# Nanobody design review: a Cytophagaceae nucleotidyltransferase domain-containing protein

Target sequence: MNKYGLDNDVLAEIAAIFEQYPPVSRVVLFGSRAMGTHRPGSDIDLAIEGDDLGLWDIVNLLDALEELDLLYSFDLLNRQNIAEPALIDHINRVGVPIYNRLPVTAS

Starting nanobody, numbered sequentially rather than by an antibody scheme: EVQLVESGGGLVQAGESLRLSCAASGSTLSTSMAGWYRQPPGKQREGVAAITRRGRTLYAESVKGRFAISKANAKNTVYLQMNSLRPEDTAVYYCKVLESGVFYWGQGTQVTVSS

The predicted pose of the binder on its target:
Amino acid sequence: MNKYGLDNDVLAEIAAIFEQYPPVSRVVLFGSRAMGTHRPGSDIDLAIEGDDLGLWDIVNLLDALEELDLLYSFDLLNRQNIAEPALIDHINRVGVPIYNRLPVTAS
Amino acid sequence: EVQLVESGGGLVQAGESLRLSCAASGSTLSTSMAGWYRQPPGKQREGVAAITRRGRTLYAESVKGRFAISKANAKNTVYLQMNSLRPEDTAVYYCKVLESGVFYWGQGTQVTVSS
């Protein structure tokens, strides 16, 4: 169990969901788990980055994460839609990247 | 064959409420994701609300706090409760369902909100 209250196997399962969804480029953990102030029942707060992400993309990702049956609750935000300055500052200060899509390099 | 039929649209005044229904046949909504989209006059279709297989709900920022999506599995129906309606909510509203990897759309129901 790491300092976010999530073991590496859990993080790998989460990252695999995003890897299978090409419009997603980066996912950042924020909130109490990123700050280390979480409780056992705390949500896993994720800011999703990608091109042209809409409501249905976020619901698909949330649905897939729920089907992992990990006994965690997820809270997903589309990073591009966050307008609250305090939340943006929070994510920039304490956010932890848990997924980054590697570019496909043509040979 | 999955078919989706929307109903409950109409003409209302600003501040009033409407409840849209989407009756499904040929599918089982208890194991499906569902959502509502709308197309305002002269604009592209946009997502309004969605619900996961396990019942988690998501909303567009413009409707959060005013609209509520739900599923009634016994009736195989998805609802959109629309409260505090505004003229900018005027649109054709579409139900969308994902069943076994395939998307299905309803034919739409008109909602018109006058000031």
């Amino acid at each position: 169990m790491n300092k976010y209250g999530l073991d590496n196997d859990v993080l790998a399962e989460i990252a695999a969901i995003f890897e299978q969804y090409p419009p997603v480029s980066r996912v950042v953990l924020f909130g109490s788990r990123a700050m280390g102030t979480h409780r056992p029942g705390s949500d896993i707060d994720l800011a999703i980055e990608g091109d042209d992400l809409g409501l249905w993309d976020i619901v698909n990702l949330l649905d897939a994460l729920e089907e992992l049956d990990l006994l965690y609750s997820f809270d997903l935000l589309n990073r591009q839609n966050i307008a609250e300055p305090a939340l943006i500052d929070h994510i920039n200060r304490v956010g932890v990247p848990i997924y980054n899509r590697l570019p496909v390099t043509a040979s | 064959e999955v078919q989706l039929v929307e109903s409950g649209g109409g003409l209302v005044q600003a501040g009033e409420s409407l409840r849209l229904s989407c009756a499904a046949s040929g599918s089982t909504l208890s194991t499906s994701m569902a959502g509502w989209y709308r197309q305002p006059p002269g604009k592209q279709r946009e997502g309004v609300a969605a619900i996961t297989r396990r019942g988690r709900t998501l909303y567009a920022e413009s409707v959060k706090g005013r609209f509520a999506i739900s599923k009634a599995n016994a009736k195989n129906t998805v609802y959109l409760q629309m409260n505090s309606l505004r003229p900018e909510d005027t649109a054709v509203y579409y139900c969308k369902v994902l069943e076994s990897g395939v998307f299905y759309w309803g034919q739409g129901t008109q909602v018109t909100v006058s000031s």

All structures and binding effects described here were computed, and none was measured.

## CDR2 and its neighbours

The first design introduced R54E and R56P into the nanobody. R54 had formed salt bridges with target E67 and D69, while R56 paired with target E66 and hydrogen-bonded to the backbone of F74. Predicted binding showed a large loss relative to the parent, the starting nanobody. No reliable pose emerged. Glutamate would face like charges, and proline cannot replace arginine's polar contacts, so either could have contributed.

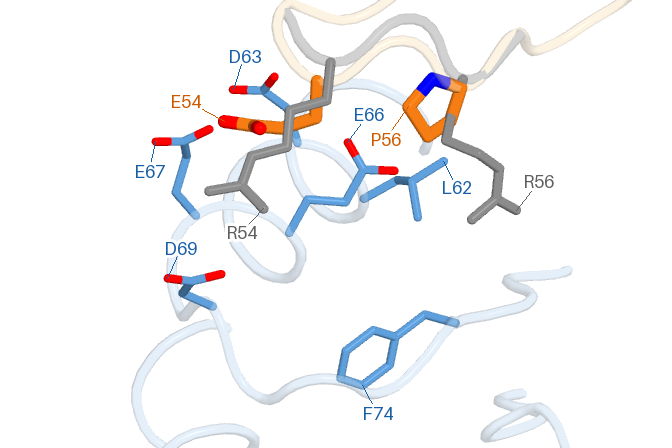
R54E and R56P laid onto the parent's pose near target E66, E67, D69 and F74, with old side chains gray, new ones orange and target residues blue. These views use one predicted model apiece and draw its polar contacts as dashes; the text follows the consensus of the predictions, so the two can differ.

G35S, R53F and L98I came next. R53 had formed a salt bridge with target D63 and rested against E67, whereas G35 and L98 only grazed target W56. The predicted consequence for complex formation was a large loss, with the pose unresolved. Removing R53's charge was a plausible cause, though it was not isolated.

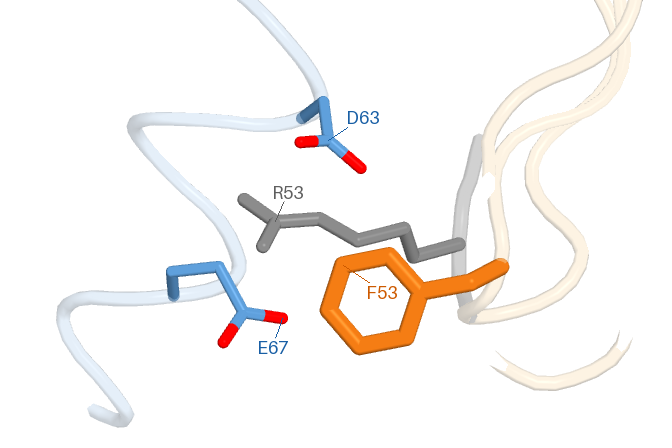
R53F laid onto the parent's pose beside target D63 and E67.

Another design combined M33G, R56K and L58Y. M33 had contacted target W56, N60 and D63, R56 had paired with target E66, and L58 had lain against target I58, V59 and L62. With these mutations, modelled binding appeared greatly diminished. The pose was uncertain, but glycine would remove packing surface, lysine would shorten the charged contact, and tyrosine might fit poorly.

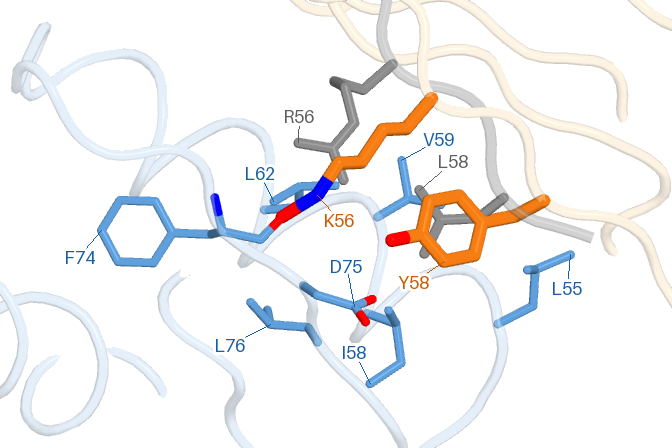
L58Y and R56K with target I58, V59, L62 and F74.

A50V, I51W and Y59T altered an alanine nestled against target W56 and V59, plus residues that brushed target V59 and L55, respectively. Predicted affinity declined sharply, and no dependable pose was found. Valine may have crowded the interface, or tryptophan may have disturbed the nanobody's own packing.

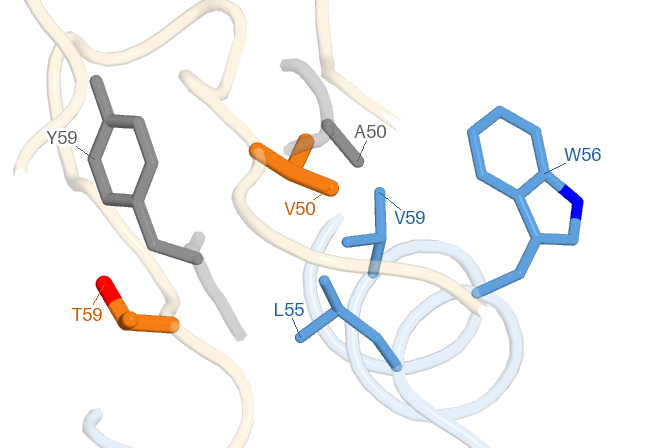
A50V and Y59T near target L55, W56 and V59.

G35K alone replaced a glycine at the edge of target W56. This variant was predicted to be a far weaker binder than the parent. Although its pose was unresolved, the result suggested little room for a long, charged side chain there.

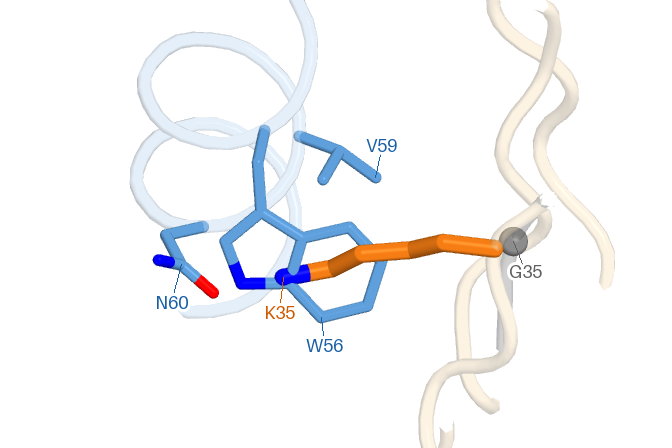
G35K laid onto the parent's pose near target W56, V59 and N60.

R53H changed only the arginine that met target D63 and E67. The variant was expected to fall far short of the parent, and it had no trustworthy pose. Histidine is shorter and mostly neutral, so it probably could not sustain the D63 salt bridge.

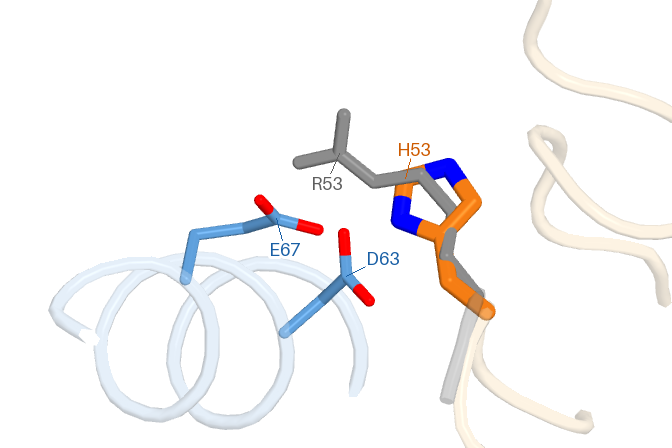
R53H beside target D63 and E67.

M33L, R54S and L58K changed residues that had touched target W56, the acidic E67 and D69, and the I58/V59/L62 patch, respectively. Predicted binding showed a loss relative to the parent, again without a settled pose. Losing R54's salt bridges or placing a charge on the hydrophobic patch could have been responsible. The starting nanobody remained the parent.

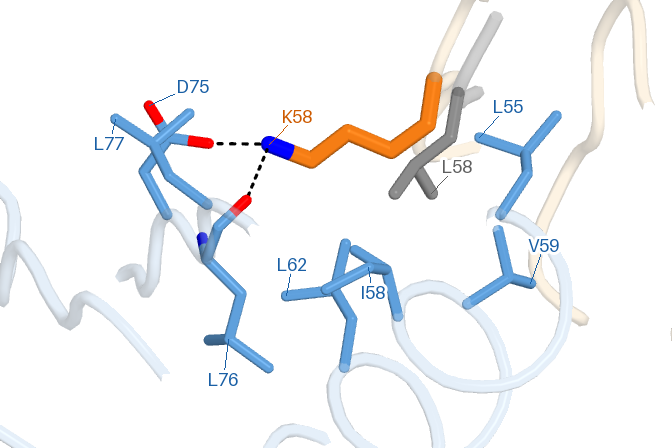
L58K among target L55, I58, V59, L62 and D75.

## The face around target W56

M33I was paired with L98N. M33 had lain against target W56, N60 and D63, while L98 scarcely reached W56 and N60. The computed effect on complex formation was a gain, and this design became the parent. I33 kept methionine's contacts and added target V59, while N98 hydrogen-bonded to target N60. Branched packing and a polar partner for N60 may both have helped.

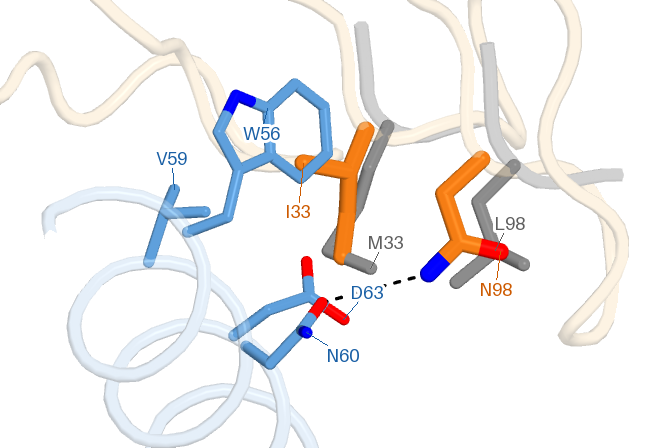
M33I and L98N with target W56, V59, N60 and D63.

F103D replaced a phenylalanine that, in this parent, only skimmed target W56. In its presence, predicted binding appeared enhanced, and the mutation was carried forward. D103 also made little contact with W56. Elsewhere, R53 gained a salt bridge to target E67 and N98 lost its bond to target N60. The local contacts did not explain the gain.

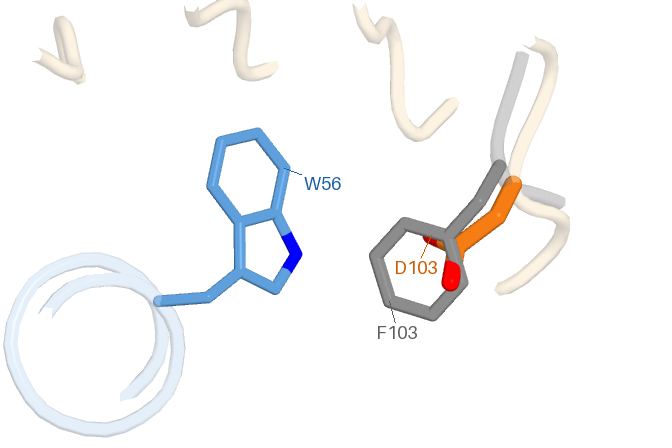
F103D beside target W56.

A50I and D103T changed the alanine against target W56 and V59 and the aspartate at W56's margin. Predicted affinity dropped steeply, and the pose was uncertain. As with A50V, a branched side chain may have been too large, although neither mutation was tested alone.

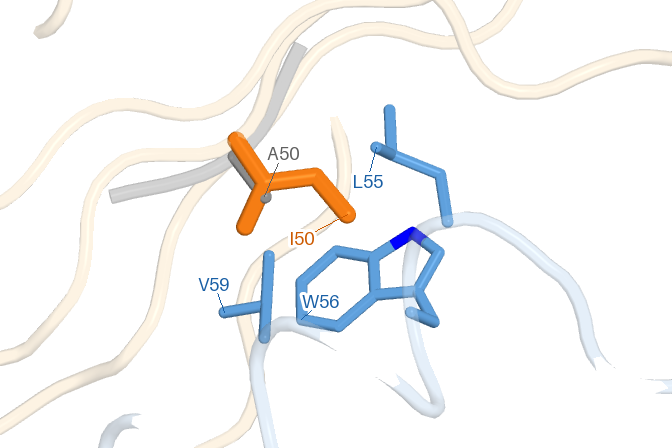
A50I near target L55, W56 and V59.

## CDR2 and CDR3 side chains

R53K and L58R replaced the arginine bridging target D63 and E67 and the leucine on the target's hydrophobic patch. The variant was modelled as a much weaker binder than the parent. K53 preserved the arginine's contacts. R58 reached target L55, D75 and the L76 backbone but left L62, while R54 lost its salt bridge to target E67, and I33 and R56 lost some packing. The new polar contacts apparently could not offset the disturbed fit.

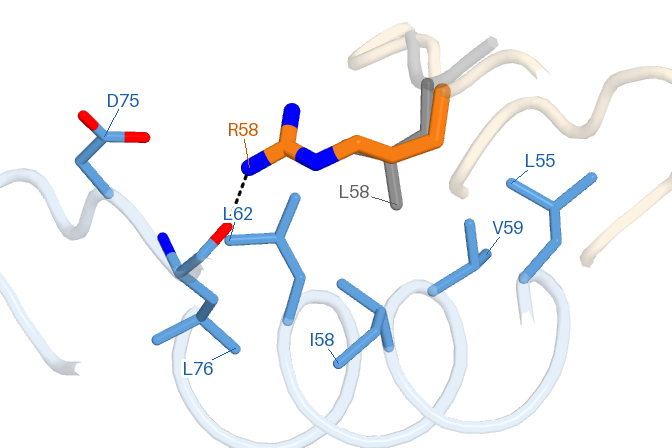
L58R with target L55, I58, V59, L62, D75 and L76.

K96N shortened a lysine lying against target W56. The variant was expected to fall short of the parent. N96 still touched W56, but I33 lost contact with target N60. A short amide may cover the indole ring less well than lysine's hydrocarbon stem.

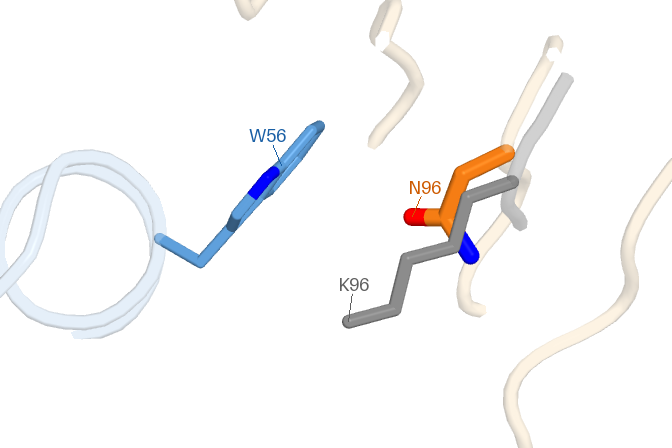
K96N against target W56.

T31D, K96L and E99L were applied together. Of the old residues, only K96 had a steady contact, with target W56. Predicted binding showed a gain, making this design the parent. L96 kept that contact, N98 and D103 now rested against W56, and D103 also hydrogen-bonded to it, although R53 lost its bridge to target E67. D31 and L99 made no lasting contact. Better enclosure of the tryptophan was a plausible reason, but no single mutation could be credited.

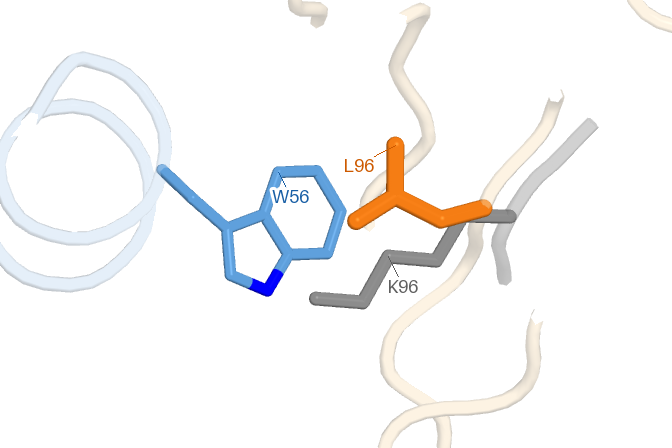
K96L against target W56.

N98G removed a side chain that now touched target W56. The prediction for complex formation was essentially no difference, and the parent was retained. G98 hardly reached W56, and I33 lost contact with target V59, suggesting that these contacts contributed little in this background.

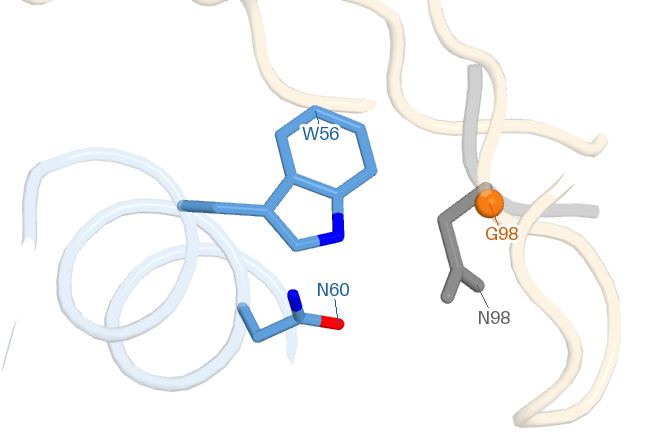
N98G near target W56 and N60.

## The acidic patch around target E66

T52S, R56K and L58A trimmed residues that all touched target L62, with T52 and R56 also bonding to target E66. With these mutations, predicted binding appeared severely diminished. S52 kept its hydrogen bond to E66, and K56 still bonded to the target's F74 backbone but formed no salt bridge with E66. A58 touched only target L55. All had withdrawn from L62, and the lost packing and charge pairing probably outweighed R53's restored bridge to target E67.

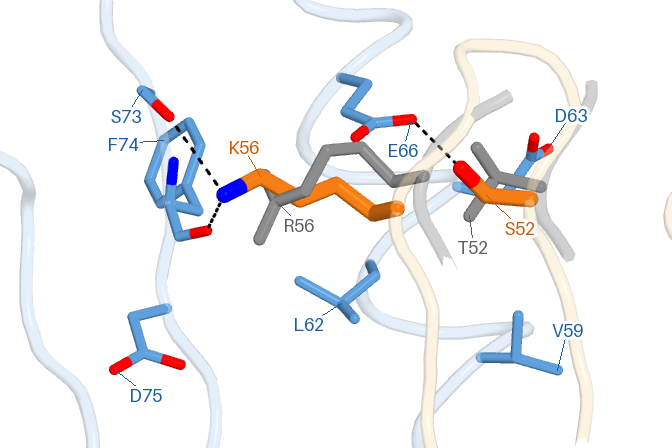
R56K and T52S with target L62, D63, E66 and F74.

R54D and D103L replaced the arginine paired with target E67 and D69 and the aspartate hydrogen-bonded to target W56. Computed affinity declined sharply. D54 sat close to the like charges of target E66 and E67, while L103 touched W56 without the hydrogen bond. Repulsion was a likely contributor, consistent with the design containing R54E.

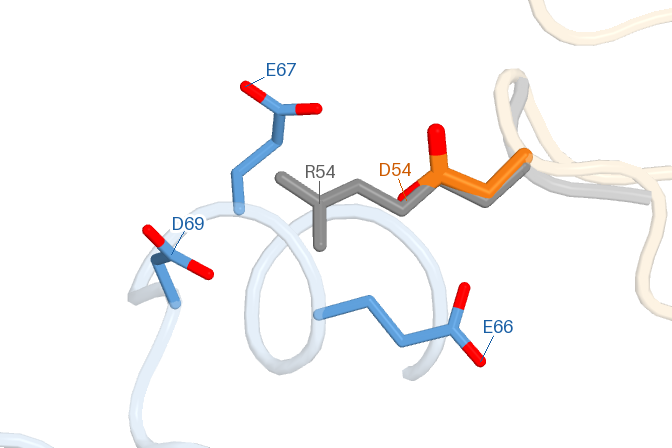
R54D near target E66, E67 and D69.

T52N, R53K and D103K changed residues contacting target L62 and E66, D63 and E67, and W56, respectively. The variant was predicted to bind far more weakly than the parent. N52 still bonded to E66, K53 bridged D63 and E67, and N98 regained its bond to target N60. However, N52 and L58 lost contact with target L62, R54 lost its E67 bridge, and K103 made no hydrogen bond to W56. These losses likely outweighed the added polar contacts.

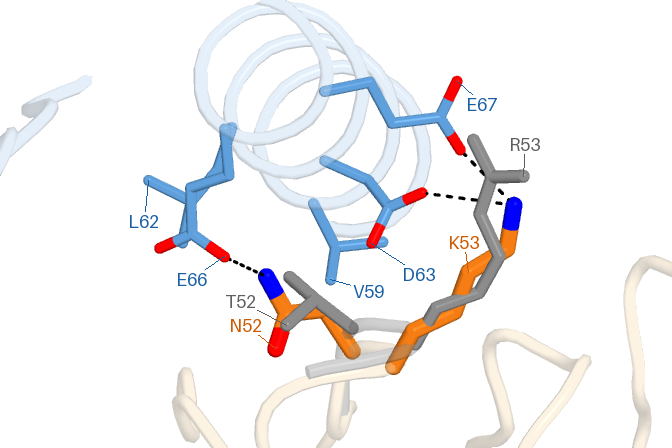
T52N and R53K with target L62, D63, E66 and E67.

## The assembled interface

The best design carried T31D, M33I, K96L, L98N, E99L and F103D. It was predicted to bind far better than the start, with a confidently modelled interface.

Final sequence: EVQLVESGGGLVQAGESLRLSCAASGSTLSDSIAGWYRQPPGKQREGVAAITRRGRTLYAESVKGRFAISKANAKNTVYLQMNSLRPEDTAVYYCLVNLSGVDYWGQGTQVTVSS

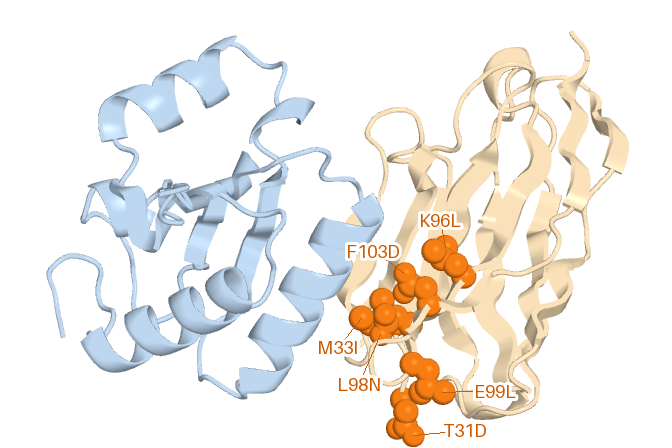
The final complex, with the target pale blue, the nanobody pale orange and mutated side chains as orange spheres.

The predictions favored enclosing target W56 with binder I33, Y37, A50, L96 and D103, the last supplying a hydrogen bond. Binder position 98 tolerated glycine, while positions 35 and 50 appeared best kept small. Binder L58 and T52 suited the target's hydrophobic patch around V59 and L62, with threonine also bonding to E66.

Target D63, E66, E67 and D69 appeared to want the binder's original arginines at 53, 54 and 56, although only position 53 was tested alone. The predictions argued against acids at binder position 54, bulk at 35 or 50, and trading contact with target L62 for extra polar bonds.